The antibody covers a patch of a DUF3303 family protein from unclassified Methanomassiliicoccales where two helical stretches meet their neighbouring loops and the start of a strand. The surface mixes charged side chains with exposed hydrophobic ones.

The target sequence is: MTYCMVTHSWKSEQYKLVARKVIEALQNLPKGTAIISSHVDARLNSAWCVYETGNPDELVSYLVKSVPEMTSQAIPVIQFFPPCADLYKMIHVMSQ

The starting antibody, a pair of heavy-chain and light-chain variable domains, is: VH: EVQLVESGGGLVKPGGSLKLSCAASGFTFDDYNMSWVRQTPEKRLEWVAMISNDGDLKYYPDSVKGRFTISRDNAKNTLYLQMSSLRSEDTAMYYCARSYGRNSFGYWGQGTLVTVSS VL: DIQMTQSPASQSASLGESVTITCLASQTINDHLAWYQQKPGKSPQLLIYAAKYLMDGVPSRFSGSGSGTKFSFKISSLQAEDFVSYYCQQGYTNLLTFGGGTKLEIK

Predicted starting complex, target first:
């Protein structure tokens, strides 16, 4: 299980259609995948979502097929705040 | 069932004008961006216009900019293409197409033929 | 404008063989590439969008791959109905462009 940031974009004029499809897609996420946080820009054309998943490629494929109007790209991420163990190790190394 | 039916094609002399219509049914028309795509006698596909779902944004390639105008009437579920200053190279089958995602065309009508000749 | 260079322009093949069609974009289009099939006398039909995702009802012998500037479309185990025309199309910008097409002919 890892955290990944999935970035989303869509044509702003289609935001209502995208929202309806996303709501349905989130109800049927692949097994072992959970949404952690979601932020939508104020212009309603982009979103940044953090998921916990064991299979980021499966998650992206599911989202693309469920919402063809929405572009999705996953990036593995590490929690910076509150600090996680991996970040704390990196801060320790840099302070020497 | 998504249906797109084009009409208004015909024979026109160079410099003439023609208005095409596309009747849409089987989906919520004002949710979707719409396009006109033409196919030349040489079988090349060319996109010629796109209009946003609410009609506020319109896009054209340089080959038709200033001569063609896309419009839509969402109350009538109808897409239009007003063509003017027609040239022989505008001879083509004109298709109405609905967006699917990533500016692809998921649904196409049967086409209406426009012939521009002396 | 983004130019799409599709090759080959025509291809002969036999039933059961595999073929690959290539589209090259003049600049990156990320994954914004679609593949269409057109049967004689019919309008084009979307087979693949976003470079690799098959539309519902499209047989699994069709596949797509690539990102950026180079894209491939493959038909495995050719059937008689596959000997028609194919086009790629980029949708990365709002100035949409098609490849020149590939006509697939039976030997």

Numbering runs sequentially along each chain. Every structure here is computed, and every verdict on binding comes from a prediction about the interface, not from a measurement.

At the outset, the heavy chain meets the target's Lys11, Glu13, Leu17 and Arg20 on one side, and its Pro68, Met70 and Thr71 on the other. The light chain rests on the target's Ser61, Val64, Lys65 and Pro68.

The first step swaps heavy-chain Asn33 to Arg, and the computed call is that binding is sharply down. The asparagine lies against the target's Glu13 and hydrogen-bonds to it, whereas the variant yields no reliable model of the complex. Arginine looks like a natural partner for glutamate, but the target's Lys11 is also close and may repel a long, positive side chain. The starting design stays.

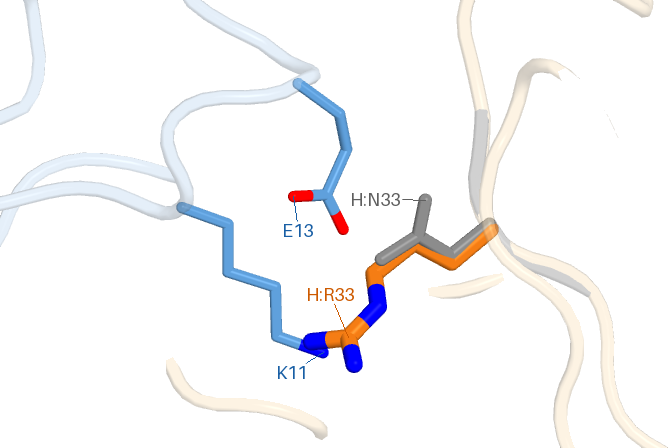
Heavy-chain Asn33 to Arg, laid onto the earlier pose near the target's Lys11 and Glu13, with the old side chain gray, the new one orange and target residues blue. Only one of the repeated predictions is pictured each time, with dashes for its possible hydrogen bonds; the text goes by what most predictions agree on, which may be fewer bonds.

The next step swaps heavy-chain Arg102 to Trp, and the modelled interaction suffers badly. In the third heavy-chain binding loop, the arginine hydrogen-bonds to the backbone of the target's Met70 and lies along Thr71. With tryptophan, the antibody cannot be placed with any certainty. A broad, rigid ring may not fit where a slender, flexible chain does, and the swap is dropped.

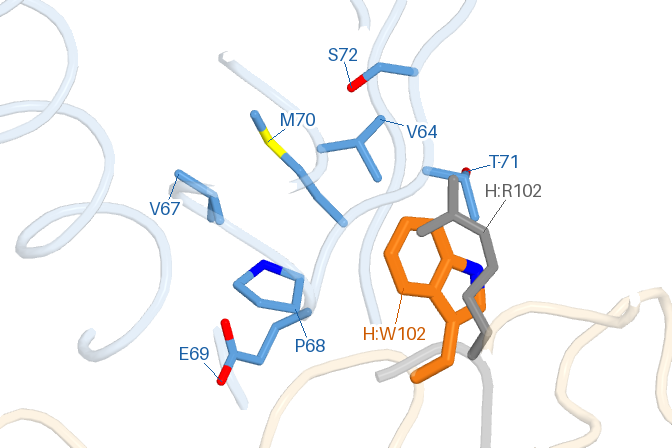
Heavy-chain Arg102 to Trp, with the target's Val64 and the stretch from Val67 to Ser72.

Swapping heavy-chain Asn33 to Gln improves predicted affinity. The residue trades its hold on the target's Glu13 for a hydrogen bond to Lys11, and heavy-chain Ser52 and Asn53 lose their Glu13 contacts too. Glutamine is one carbon longer than asparagine and, unlike arginine, neutral, which plausibly lets it reach the lysine without repulsion. This becomes the best design so far.

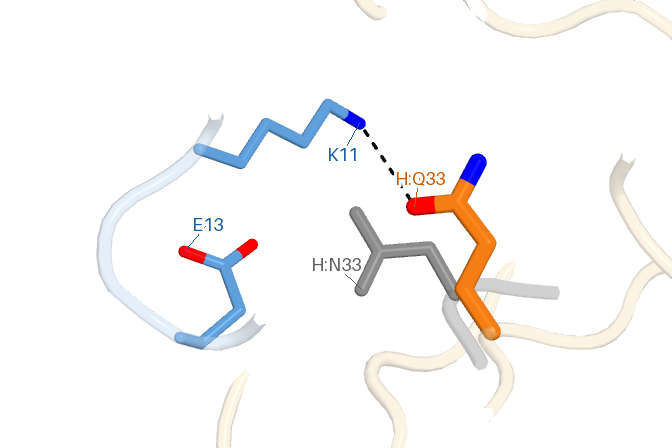
Heavy-chain Asn33 to Gln, with the target's Lys11 and Glu13.

With light-chain Tyr92 swapped to Leu, affinity is expected to stay about where it is. Although the position belongs to the third light-chain binding loop, neither side chain keeps in touch with the target, so there is little to gain or lose. Tyr92 is retained.

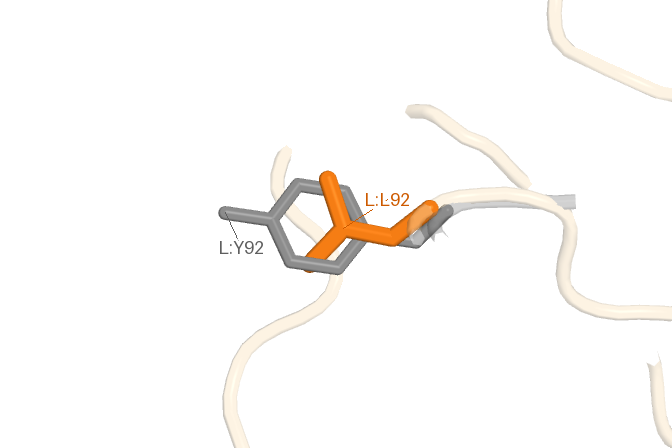
Light-chain Tyr92 to Leu, with no target residue near enough to draw.

What heavy-chain Tyr100 to Pro produces in the prediction is much weaker binding. The tyrosine ring rests on the target's Pro68, a common pairing of flat surfaces, and the variant has no trustworthy bound arrangement. Proline removes the aromatic face and also restricts the loop's backbone, and either could be responsible. Tyr100 stays.

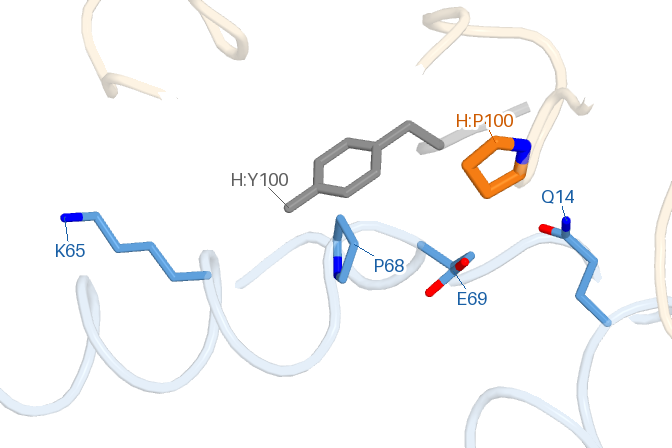
Heavy-chain Tyr100 to Pro, laid onto the earlier pose near the target's Gln14, Lys65, Pro68 and Glu69.

In the models, the variant swapping light-chain Tyr53 to Phe binds about as favorably as the best design so far. Either ring sits against the target's helix at Ser61 and Val64, and phenylalanine also reaches Lys65. The tyrosine hydroxyl therefore seems dispensable, but removing it earns nothing and the swap is not kept.

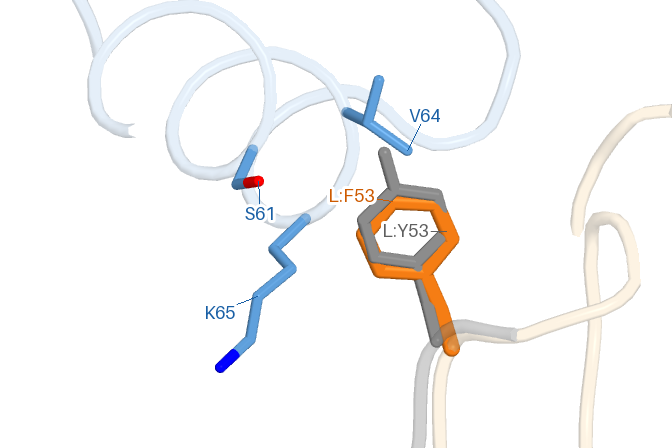
Light-chain Tyr53 to Phe, with the target's Ser61, Val64 and Lys65.

For heavy-chain Ser99 to Asp, the call is that predicted binding is up by a wide margin. Serine only grazes the target's Gln14, while aspartate hydrogen-bonds to it. Elsewhere, heavy-chain Leu57 comes to rest on the target's Glu13, and heavy-chain Arg102 on Glu69. The new carboxylate is itself close to Glu69, normally an unfavorable pairing, so the gains across the interface apparently outweigh the repulsion. Asp99 joins Gln33 in the best design so far.

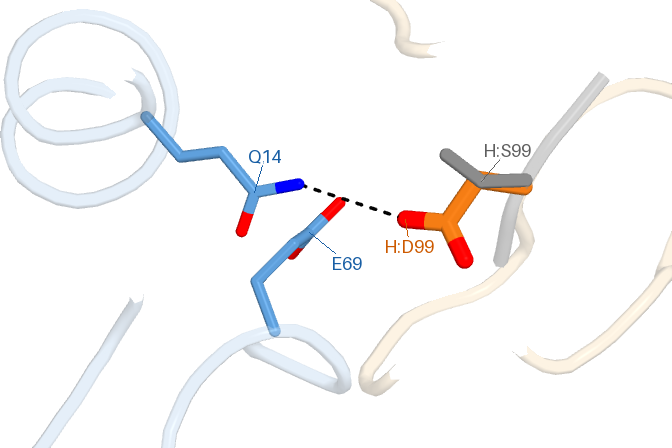
Heavy-chain Ser99 to Asp, with the target's Gln14 and Glu69.

When heavy-chain Arg102 is swapped to Tyr, the computed interaction suffers. Tyrosine keeps the contact with the target's Thr71 but gives up Glu69. Heavy-chain Asp31, Gln33 and Ser52 gain contacts, while heavy-chain Leu57 leaves the target's Glu13, Asp99 loses its bond to Gln14, and light-chain Tyr49 loses one to the backbone of Pro68. Together with the tryptophan result, this suggests that a flexible, positive side chain suits this acidic spot better than a ring. Arg102 remains.

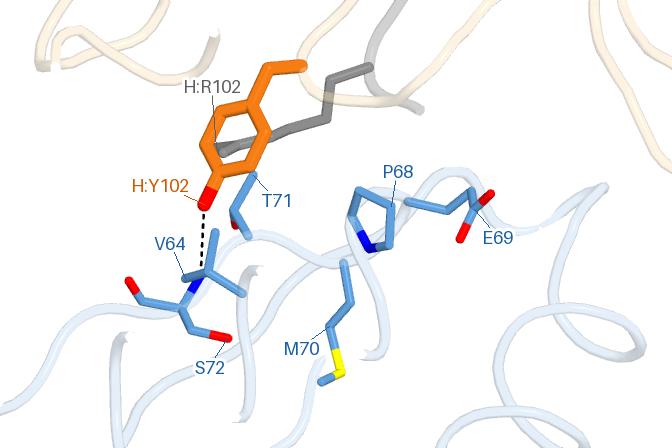
Heavy-chain Arg102 to Tyr, with the target's Val64 and the stretch from Pro68 to Ser72.

Swapping heavy-chain Asp31 to Val weakens predicted affinity. Both side chains touch the target's Leu17, but only aspartate can form the salt bridge with Arg20, and heavy-chain Arg102 also slips off Glu69. A more hydrophobic neighbour for the leucine apparently cannot repay the lost charge pair, so Asp31 is kept.

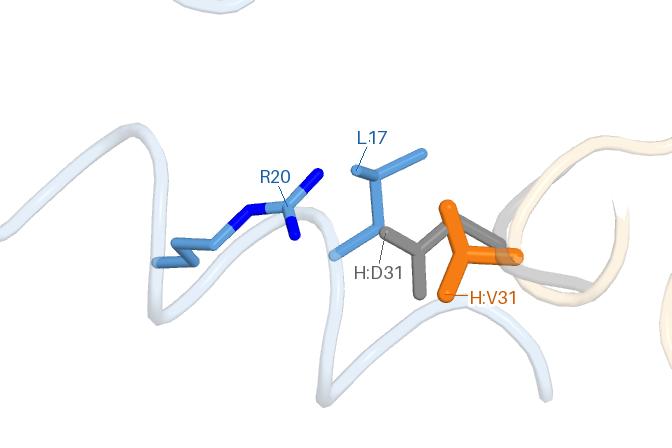
Heavy-chain Asp31 to Val, with the target's Leu17 and Arg20.

If heavy-chain Tyr100 is swapped to Trp, modelled affinity more or less stays put. Tryptophan covers the target's Pro68 just as tyrosine does. An aromatic face seems to be enough here, with no reward for a larger one, and the best design so far is unchanged.

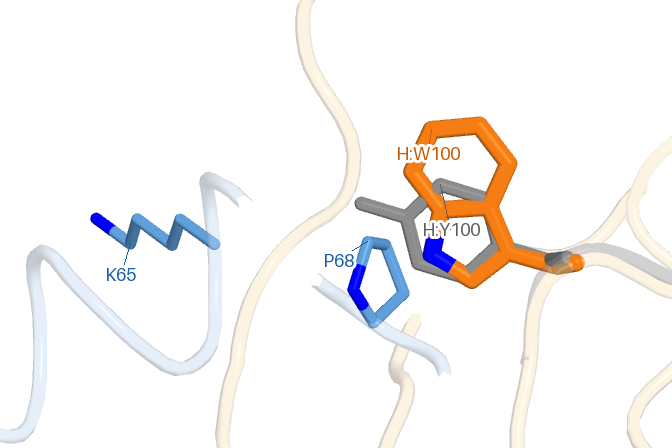
Heavy-chain Tyr100 to Trp, with the target's Lys65 and Pro68.

The next step combines heavy-chain Asn53 to His, light-chain Tyr49 to Phe and light-chain Asn94 to Asp, and the predicted result is tighter binding. His53 settles against the target's Glu13, which the asparagine merely brushes. Phe49, a framework residue, stays on the target's Val64 and Pro68 but cannot make the tyrosine's hydrogen bond to the Pro68 backbone, and heavy-chain Arg102 now bonds there. Asp94 turns a hydrogen bond with the target's Lys11 into a salt bridge. Meanwhile heavy-chain Asp99 loses its bond to Gln14. The swaps arrive together, so none can be credited alone, and all are carried forward.

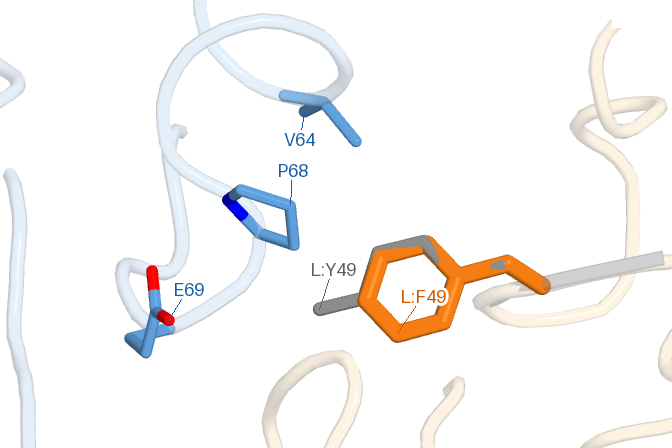
Light-chain Tyr49 to Phe, with the target's Val64, Pro68 and Glu69.

The variant swapping heavy-chain Asp99 to Tyr is modelled as binding far less favorably than the best design so far. It removes the like-charge pairing with the target's Glu69, but tyrosine finds no lasting contact, and heavy-chain Arg102 loses Glu69. With the Gln14 bond already absent, direct contacts hardly explain so large a drop. Perhaps aspartate helps shape the loop in a way that neither serine nor tyrosine can. Asp99 stays.

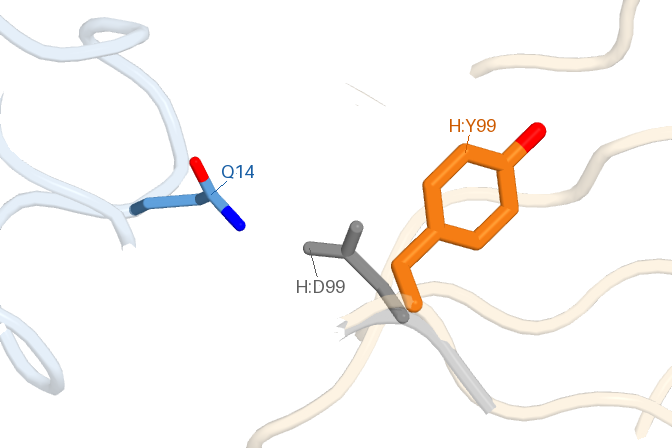
Heavy-chain Asp99 to Tyr, with the target's Gln14.

Another step swaps heavy-chain Asp31 to Arg, Gln33 to Leu and Asn103 to Ile, and the computed call is that binding is steeply down. The old residues supply the salt bridge to the target's Arg20 and hydrogen bonds to Lys11, and the variant gives no dependable picture of the complex. Putting a positive charge by an arginine and greasy side chains by a lysine could each do harm, but the blame cannot be divided. None is kept.

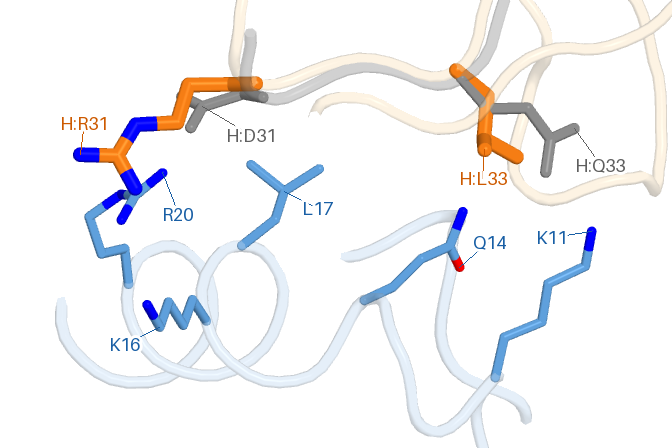
Heavy-chain Asp31 to Arg and Gln33 to Leu, laid onto the earlier pose near the target's Lys11, Gln14, Lys16, Leu17 and Arg20.

With light-chain Asp94 swapped to Leu, the predicted interaction suffers. The salt bridge to the target's Lys11 disappears, and leucine makes no stable contact in its place. Heavy-chain Asp99 regains its bond to Gln14, while Arg102 loses Glu69. This single swap supports the value of a polar partner for the lysine, though it does not compare aspartate with the original asparagine. Asp94 is retained.

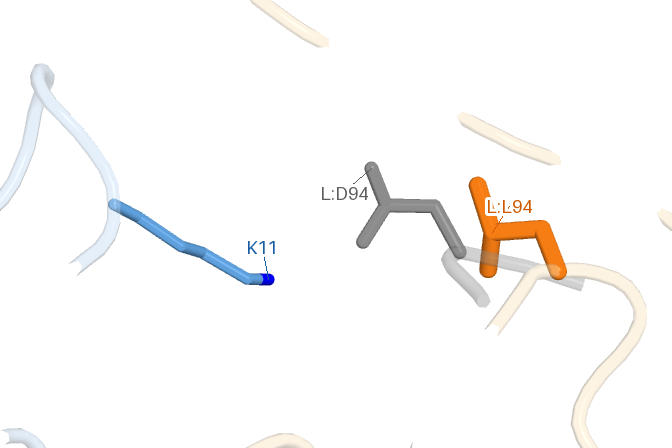
Light-chain Asp94 to Leu, with the target's Lys11.

Swapping heavy-chain Asp31 to Glu, heavy-chain Arg102 to Ser and light-chain Asp94 to His together greatly weakens predicted affinity. Glu31 preserves the contacts with the target's Leu17 and Arg20. Ser102 still bonds to the Pro68 backbone but no longer reaches Glu69 or Thr71, and His94 lets go of Lys11. Light-chain Phe49 picks up the target's Lys65. The losses at positions 102 and 94 are the likelier causes, although no swap is isolated, and the set is discarded.

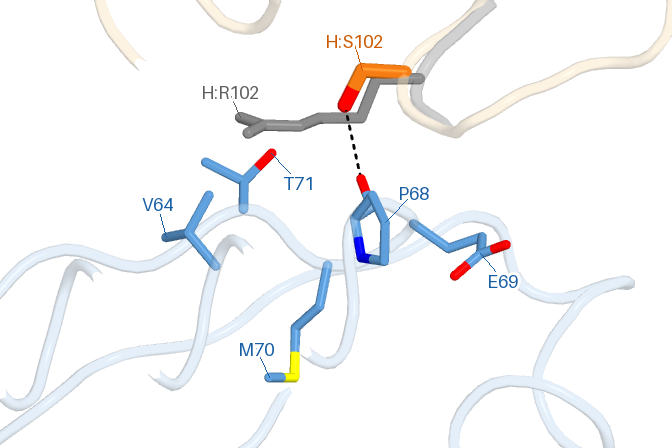
Heavy-chain Arg102 to Ser, with the target's Val64 and the stretch from Pro68 to Thr71.

The best design overall carries heavy-chain Asn33 to Gln, Asn53 to His and Ser99 to Asp, with light-chain Tyr49 to Phe and Asn94 to Asp. It is predicted to bind far better than the start, and its interface is modelled with confidence.

Its sequence is: VH: EVQLVESGGGLVKPGGSLKLSCAASGFTFDDYQMSWVRQTPEKRLEWVAMISHDGDLKYYPDSVKGRFTISRDNAKNTLYLQMSSLRSEDTAMYYCARDYGRNSFGYWGQGTLVTVSS VL: DIQMTQSPASQSASLGESVTITCLASQTINDHLAWYQQKPGKSPQLLIFAAKYLMDGVPSRFSGSGSGTKFSFKISSLQAEDFVSYYCQQGYTDLLTFGGGTKLEIK

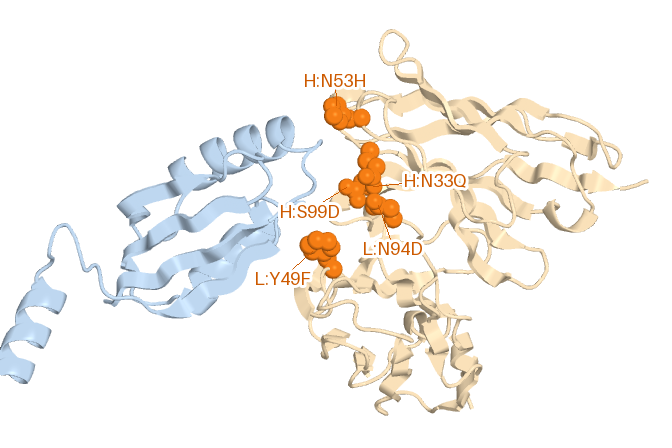
The whole final complex, with the target pale blue, the antibody pale orange and side chains that differ from the start as orange spheres.

The predictions favor acidic and neutral polar partners for the target's basic residues: heavy-chain Asp31 for Arg20, and heavy-chain Gln33 and Asn103 with light-chain Asp94 for Lys11. They favor aromatic rings over the target's Ser61, Val64 and Pro68, supplied by light-chain Phe49 and Tyr53 and heavy-chain Tyr100, with some latitude in which ring is used. Heavy-chain Tyr32 adds cover on the target's Leu17, as His53 and Leu57 do on Glu13. In the third heavy-chain loop, the models prefer a long, positive Arg102 along the target's Glu69 and Thr71, and Asp99 despite the nearby like charge. They argue against arginine at heavy-chain 33, bulky rings at heavy-chain 99 or 102, proline at heavy-chain 100, and hydrophobic replacements for the acids that pair with the target's Lys11 and Arg20.